The target was a type II toxin-antitoxin system YafQ family toxin from Prevotellaceae.

Target sequence: MELKVTTQFKKDLKRYKHHVNLMNSLEIVLCRLQEEGEVAPEYLPHPLRGDYKDCMECHVMDDFLLIWFDKSEPVIKLLRLGSHAELFGKGKKK

Starting antibody Fv (VH and VL, each numbered sequentially): VH: EVQLVQSGAEVKKPGASVKVSCKASGYTFTKYNTYWVRQAPGQGLEWIGEINPKSGRTNFNEKFKSRATLTVDTSTSTAYLELSSLRSEDTAVYYCARGYFLKYWGQGTLVTVSS VL: DIQMTQSPSSLSASVGDRVTITCKASQNIYFFYAWFQQKPGKAPKGLIYSLSRLASGVPSRFSGSGSGTDFTLTISSLQPEDFATYYCQQRLETPKTFGQGTKVEIK

Backbone model:
């Protein structure tokens, strides 16, 4: 599967470009997604609903999520990279 | 075995059009974009564009967008590049390649544009 | 457009040498790069795809590294069949531009 970097995904990458551990983990996750069309089970992949219909999500590391659209064969569109709070706007600071 | 077999060499005059074919075998044609790249004599590689064979969606290098047309025929697993309004600087070897990492390339098609 | 600049433009080396080719992107391309080998009269061949992975069937003496704007292709022990021109490519955004090439000659 070929990966397509969306405009929003580029903005998310720029936000986290200095987060070395996240970038290293993301590279590993994206490598398998590119080769296999799916991520390894330890990254807890699952489908999303609602506004993200036909999208998949996985946990890259800690609370960081990757969201991609996998219904555009032979291409996987990379949509979002960020924390749950940033992507869904539902987290509250405590 | 993955193969991309391209049509033969072409000689064209300035202002003409050329259509290069690229027949794919050994893989599921609709699982990979088809890329087009050219190489002028003694020069490096230049990306022309790509086509999603399932949707027909294309992406082009802006340099070629007004003159290039990419199409596919999924029934024959064949991709096509048509380049119009040819100029002498379009003289090059034109390659097709399978999109995923561009691991597999066609043998190349020499297009010579001369007056 | 993102420009890719390779160095050196050519080099000569002996069989068994460690060879390093560098590529610099005009802006951050993260890990979205590839490396290709082209022998005279032949089509290019993919060696390293985005995310530092060897293409299937590529010898392990080839490796890629780097991120951001600076990338390297390394041949750990040069073999006679490695005589070729090598190209880097950015794969972050359209147009997916190539470097100008590095010609590797065997002494």
């Amino acid at each position: 599967m070929e990966l397509k970097v969306t405009t929003q995904f580029k903005k998310d990458l720029k936000r986290y470009k200095h987060h070395v551990n996240l970038m290293n983990s993301l590279e590993i996750v994206l490598c398998r997604l590119q080769e296999e069309g799916e991520v390894a089970p330890e990254y807890l992949p699952h489908p999303l609903r609602g506004d993200y219909k036909d999208c998949m999500e996985c946990h890259v590391m800690d609370d960081f999520l990757l969201i991609w659209f996998d219904k555009s064969e032979p291409v996987i569109k990379l949509l979002r990279l960020g924390s749950h709070a940033e992507l869904f706007g539902k987290g509250k600071k405590k | 075995e993955v193969q991309l077999v391209q049509s033969g060499a072409e000689v064209k005059k300035p202002g003409a059009s050329v259509k290069v074919s690229c027949k794919a075998s050994g893989y599921t044609f609709t699982k990979y974009n088809t890329y087009w790249v050219r190489q002028a004599p003694g020069q490096g590689l230049e990306w022309i564009g790509e086509i999603n064979p399932k949707s027909g969606r294309t992406n082009f290098n802006e340099k070629f967008k007004s003159r290039a047309t990419l199409t596919v025929d999924t029934s024959t697993s064949t991709a096509y590049l048509e380049l119009s309004s040819l100029r002498s600087e379009d003289t090059a070897v034109y390659y097709c390649a399978r999109g995923y990492f561009l691991k597999y390339w066609g043998q190349g098609t020499l297009v010579t544009v001369s007056s | 457009d993102i420009q890719m600049t390779q160095s050196p433009s050519s080099l000569s080396a002996s069989v068994g040498d460690r060879v390093t080719i560098t590529c610099k992107a005009s802006q951050n391309i993260y890990f979205f790069y590839a490396w290709f080998q082209q022998k005279p009269g032949k089509a290019p061949k993919g060696l390293i795809y985005s995310l530092s992975r060897l293409a299937s069937g590529v010898p392990s003496r080839f490796s890629g590294s780097g991120s951001g704007t600076d990338f390297t292709l390394t041949i750990s022990s040069l073999q006679p069949e490695d005589f070729a021109t090598y190209y880097c490519q950015q794969r972050l955004e359209t147009p997916k531009t190539f470097g100008q090439g590095t010609k590797v000659e065997i002494k």

All structures and outcomes described here are unverified predictions from a structural model, not measurements.

## Trial 1: VL position 92

The variant with L to Q at position 92 of VL was predicted to bind far less tightly than the reference (the best design so far, here the starting Fv). L92, in CDR-L3, rested against target V5 and K10, whereas the variant could not be placed reliably on the target. Leucine probably fitted closely between the valine and the hydrocarbon part of the lysine, in a way glutamine could not reproduce.

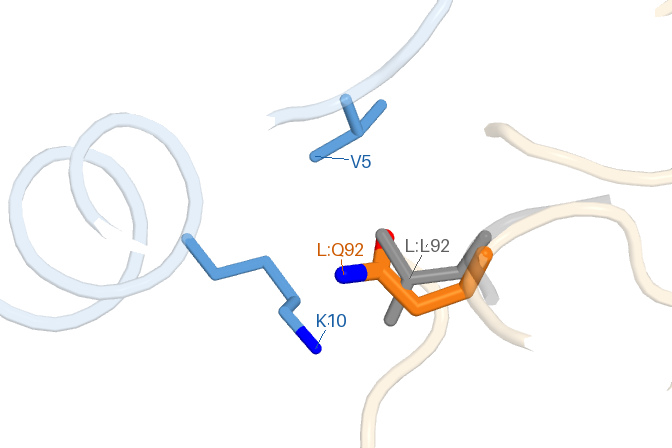
L to Q at position 92 of VL, laid onto the reference pose, with the old side chain in gray, the new one in orange and target V5 and K10 in blue. Here and below, any dashes link polar atoms that lie close in one sampled model; the text follows the consensus of the predictions, so the two can differ.

## Trial 2: VL position 51

When L to N at position 51 of VL was introduced, predicted binding was greatly weakened. L51, in CDR-L2, lay against E27, L30 and C31 on a target helix; with N51, no dependable binding mode emerged. A polar amide may have been costly to bury against this partly nonpolar surface.

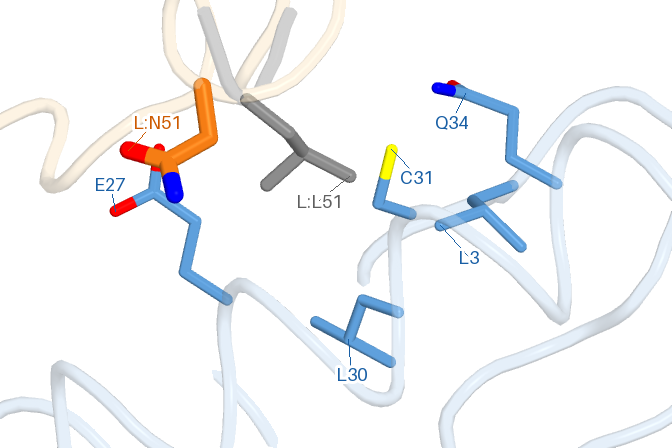
L to N at position 51 of VL, laid onto the reference pose, near target E27, L30 and C31.

## Trial 3: VL position 32

Predicted affinity was maintained following F to L at position 32 of VL, and the reference was kept. F32, in CDR-L1, contacted target V5, while L32 only grazed target L3 in a different pose. A smaller hydrophobic residue thus seemed tolerable, although it did not preserve the original arrangement.

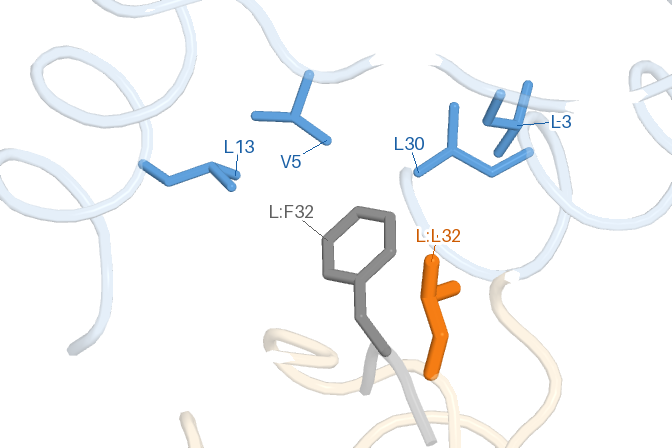
F to L at position 32 of VL, with target L3, V5, L13 and L30.

## Trial 4: VL position 49

Compared for predicted binding, Y to R at position 49 of VL lost to the reference. The framework residue Y49 formed a hydrogen bond with target E35, and the R49 variant had no reliable pose. Arginine could in principle pair with glutamate, but its flexible side chain may have been a poor replacement for a hydroxyl held in place by a rigid ring.

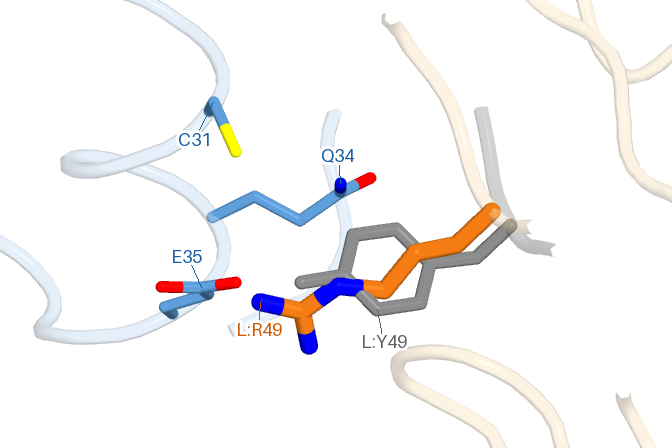
Y to R at position 49 of VL, laid onto the reference pose, near target C31, Q34 and E35.

## Trial 5: VL position 32

Modelled binding after F to S at position 32 of VL was much weaker. The ring that met target V5 gave way to a small polar side chain, and the complex could not be modelled with confidence. Since leucine had been tolerated, the position appeared to need hydrophobic bulk more than aromaticity.

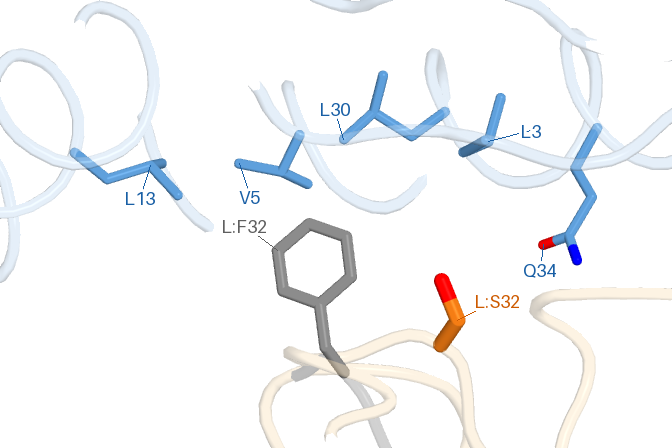
F to S at position 32 of VL, with target L3, V5, L13, L30 and Q34.

## Trial 6: VL position 50

The variant with S to D at position 50 of VL was expected to bind about as tightly as the reference and was not retained. Both side chains at this CDR-L2 position made only marginal contact with target Q34. The added negative charge apparently found neither a partner nor a serious conflict.

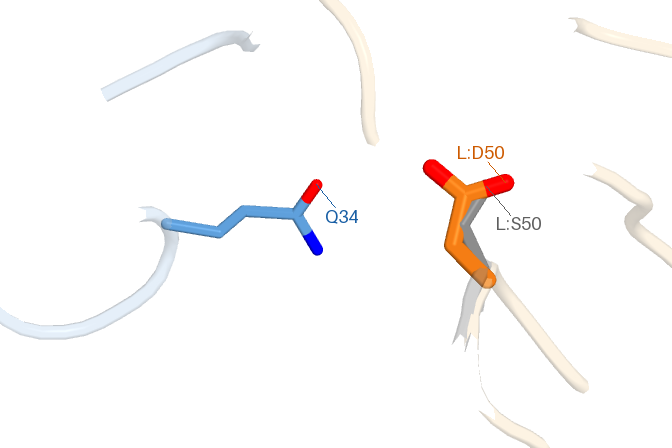
S to D at position 50 of VL, beside target Q34.

## Trial 7: VH position 100

Introducing Y to W at position 100 of VH left predicted binding essentially unchanged, and the reference stood. Y100, in CDR-H3, lay against target M1 and Q34. W100 kept both contacts, reached target E35 and formed a hydrogen bond to the backbone of M1, but VL L51 lost its contact with target L30. The gains and the loss may have cancelled, or ring contacts here may have been worth little.

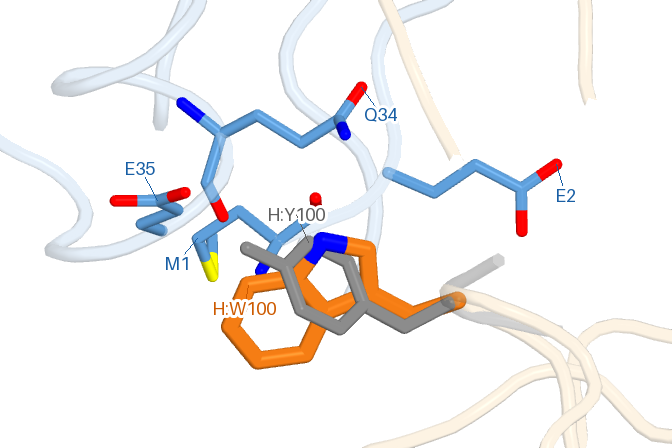
Y to W at position 100 of VH, with target M1, E2, Q34 and E35.

## Trial 8: VH position 35

Computed affinity held steady following Y to W at position 35 of VH, which was not carried forward. Y35, in CDR-H1, both contacted target E2 and formed a hydrogen bond with it. W35, larger and lacking the hydroxyl, only brushed target E35 in a different pose. The contacts did not explain why the new arrangement fared equally well.

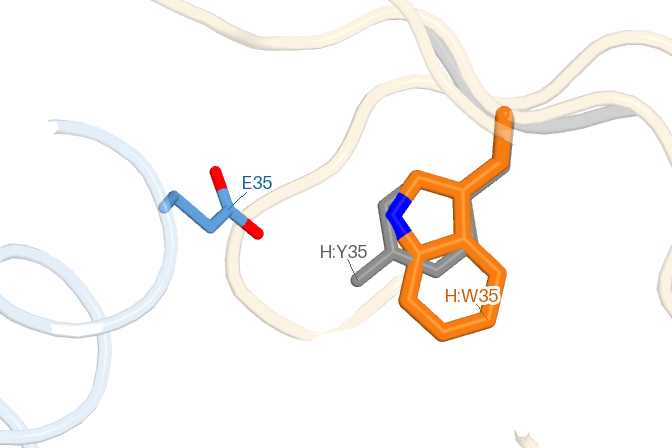
Y to W at position 35 of VH, with the old binder laid onto the new pose, near target E35.

## Trial 9: VL position 92

For L to E at position 92 of VL, the predicted advantage lay heavily with the reference. A salt bridge to target K10 was chemically conceivable, but no trustworthy pose replaced the one in which leucine met target V5 and K10. Charge complementarity apparently could not stand in for the leucine's fit.

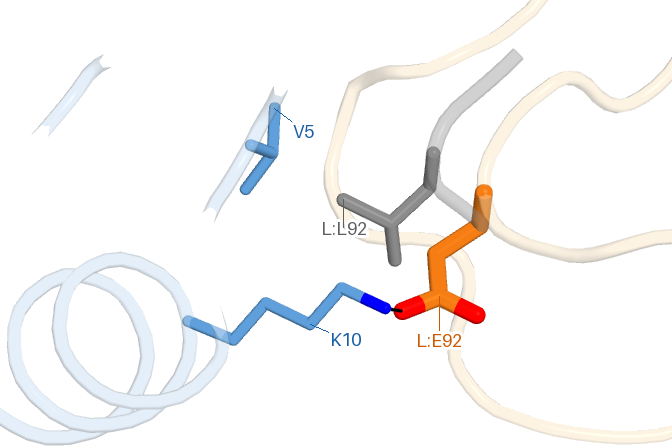
L to E at position 92 of VL, with target V5 and K10.

## Trial 10: VL position 92

Predicted binding after L to G at position 92 of VL was far weaker. Glycine removed the side chain that touched target V5 and K10, and the Fv had no well-defined placement. Because no polar group had been added, the result suggested that the leucine made a positive contribution of its own.

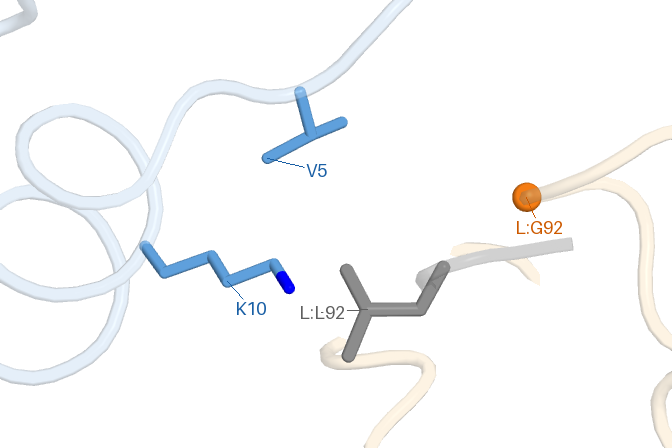
L to G at position 92 of VL, with target V5 and K10.

## Trial 11: VL position 92

The variant with L to M at position 92 of VL was predicted to bind much less tightly than the reference. Methionine is hydrophobic and close to leucine in size, yet it too gave no credible pose. Together, the four substitutions suggested that the surface at target V5 and K10 favored leucine's compact, branched shape, and that hydrophobicity alone was insufficient.

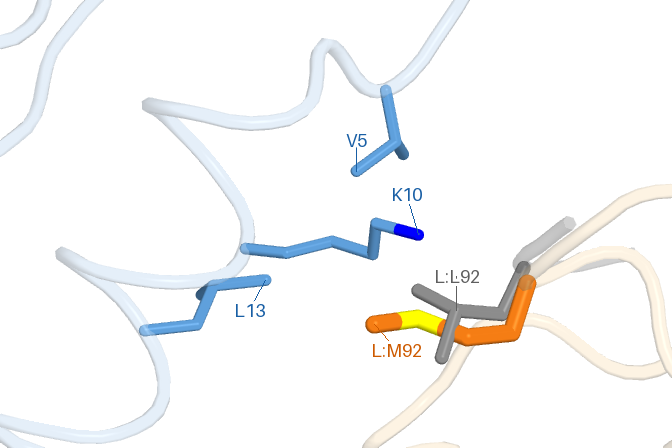
L to M at position 92 of VL, laid onto the reference pose, near target V5, K10 and L13.

## Trial 12: VH position 101

When F to Y at position 101 of VH was introduced, predicted binding improved, and the variant became the reference. F101, in CDR-H3, lay against target Q34, whereas Y101 showed no persistent target contact in this model. The contacts therefore did not account for the gain, although a hydroxyl may suit these polar surroundings.

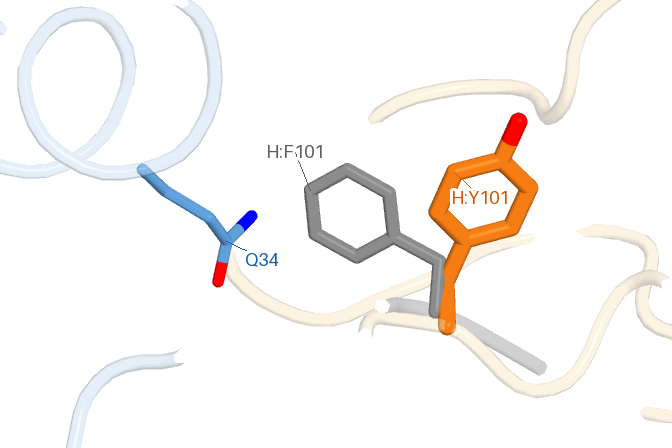
F to Y at position 101 of VH, near target Q34.

## Trial 13: VH position 100

Predicted affinity increased following Y to G at position 100 of VH, which was carried forward alongside Y101. In the reference, Y100 contacted target M1, Q34 and E35, and its backbone formed a hydrogen bond with target E2. G100 kept only that bond. As tryptophan had earlier brought no benefit, the backbone seemed to be the useful part, and glycine may have relieved crowding or let the loop settle more easily.

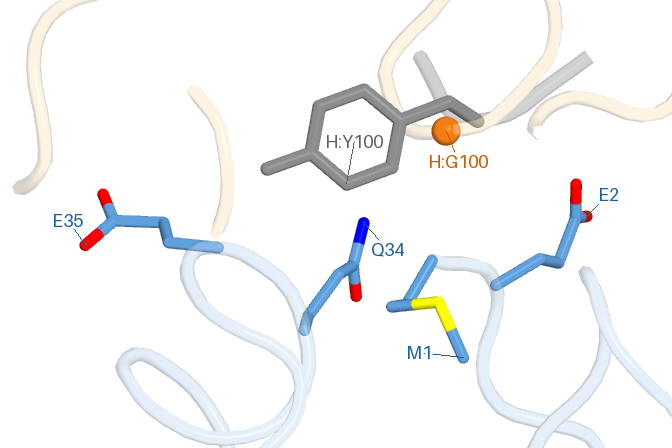
Y to G at position 100 of VH, with target M1, E2, Q34 and E35.

## Trial 14: VL position 51

L to A at position 51 of VL tied with the reference in predicted binding and was not adopted. By this stage, L51 lay against target E27 and bonded to it through the backbone. A51 made only slight contact with E27, but neighboring VL S50 gained a hydrogen bond to it, perhaps in compensation. A small nonpolar residue was thus tolerated where asparagine had not been, although the two were tested in different backgrounds.

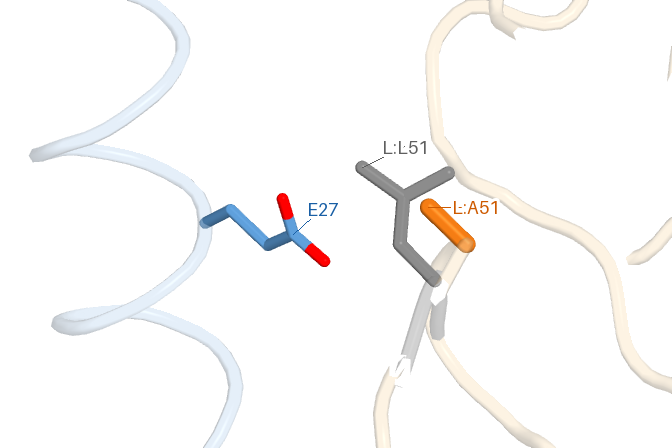
L to A at position 51 of VL, beside target E27.

## Trial 15: VH position 101

Expected binding after Y to L at position 101 of VH was much weaker. Y101 rested against target Q34 in the current reference, whereas L101 merely grazed target E27 in a shifted pose. The salt bridges from VH K54 to target E73 and from VL R91 to target E2 were lost, as was the contact between VL Y30 and target K17. An aromatic ring here may have helped to orient the whole Fv.

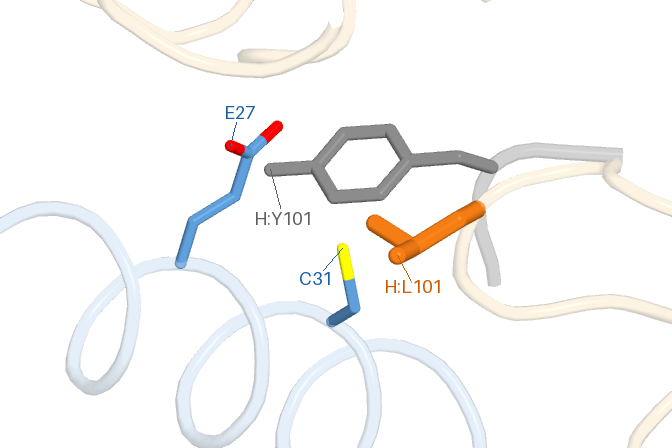
Y to L at position 101 of VH, with the old binder laid onto the new pose, near target E27 and C31.

## Trial 16: VH position 32

The variant with Y to N at position 32 of VH was predicted to bind more tightly and became the reference. Both residues at this CDR-H1 position only skimmed target M1 and P74, and VL Y30 lost its contact with target K17. The contacts offered no explanation for the improvement.

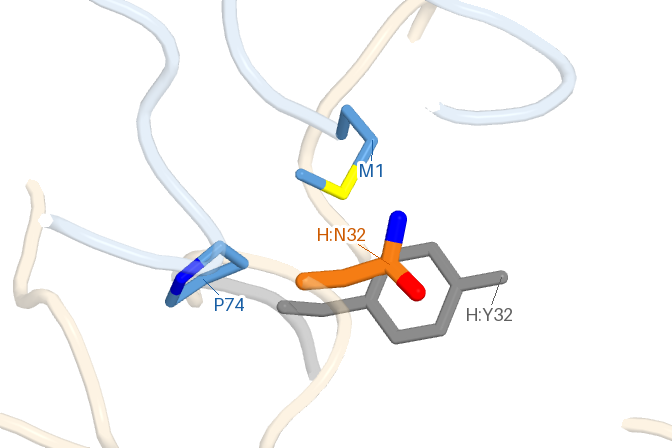
Y to N at position 32 of VH, with target M1 and P74.

## Trial 17: VH position 57

With R to K at position 57 of VH introduced, modelled binding was essentially unchanged, and arginine was kept. Neither residue at this CDR-H2 position contacted the target consistently, so exchanging one positive side chain for another probably mattered little.

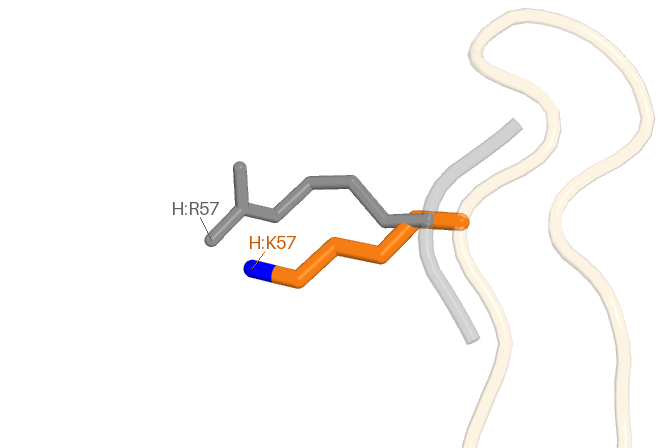
R to K at position 57 of VH, with no target residue close enough to be drawn.

## Trial 18: VL position 31

Predicted affinity fell sharply following K in place of F, the substitution F to K at position 31 of VL, and the reference was kept. F31, in CDR-L1, covered target L26, E27 and L30. K31 still touched E27 and formed a salt bridge with it, but left both leucines. Elsewhere, VL Y49 and the VL S50 backbone gained contacts with target Q34, and VL L51 with target L30, while VH N52 and P53 lost target P74. The new interactions apparently could not repay the lost hydrophobic burial.

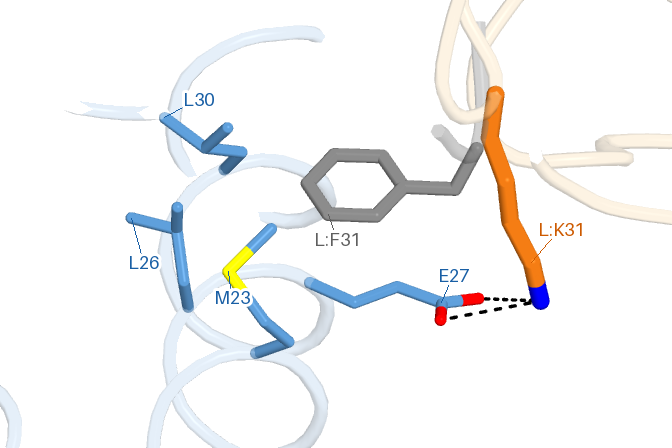
F to K at position 31 of VL, with target M23, L26, E27 and L30.

## Final design

The best design carried three VH substitutions: Y to N at position 32, Y to G at position 100 and F to Y at position 101. It was predicted to bind far more tightly than the starting Fv, with a confidently modelled interface.

Final sequence: VH: EVQLVQSGAEVKKPGASVKVSCKASGYTFTKNNTYWVRQAPGQGLEWIGEINPKSGRTNFNEKFKSRATLTVDTSTSTAYLELSSLRSEDTAVYYCARGGYLKYWGQGTLVTVSS VL: DIQMTQSPSSLSASVGDRVTITCKASQNIYFFYAWFQQKPGKAPKGLIYSLSRLASGVPSRFSGSGSGTDFTLTISSLQPEDFATYYCQQRLETPKTFGQGTKVEIK

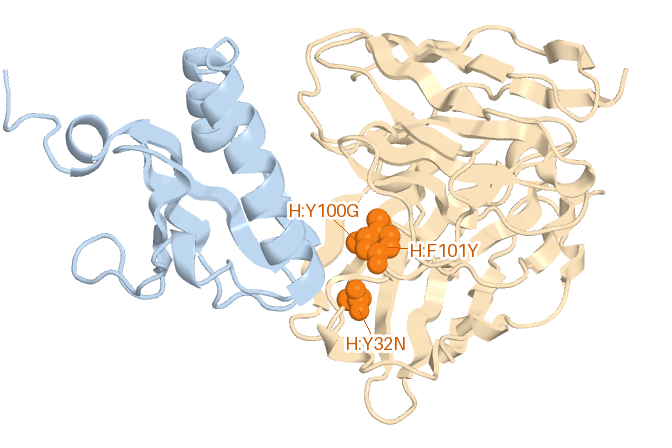
The final complex, with the target in pale blue, the binder in pale orange and the side chains that differ from the start as orange spheres.

The predictions favored a binder that covers the target's hydrophobic surface with VL side chains: an aromatic ring at position 31 against target L26, E27 and L30, a bulky hydrophobic residue at 32 against target V5 and L30, and leucine specifically at 92 against target V5 and K10. VL position 51 accepted leucine or alanine, and tyrosine was preferred to arginine at VL 49, facing target E35. In CDR-H3, they favored glycine at VH 100, with its backbone bonded to target E2, and an aromatic residue, preferably tyrosine, at VH 101 near target Q34 and E35. Asparagine was preferred to tyrosine at VH 32, for reasons that remained unclear.

Polar contacts completed the modelled interface. Target E2 received a hydrogen bond from VH Y35 and salt bridges from VL R91 and K96, while VL E93 paired with target K10 and VH K54 with target E73. These salt bridges were not tested by direct substitution.

The predictions argued against replacing the hydrophobic VL residues at 31, 32, 51 and 92 with polar or charged ones, against giving up the ring at VH 101, and against sacrificing a well-fitted side chain for a possible salt bridge.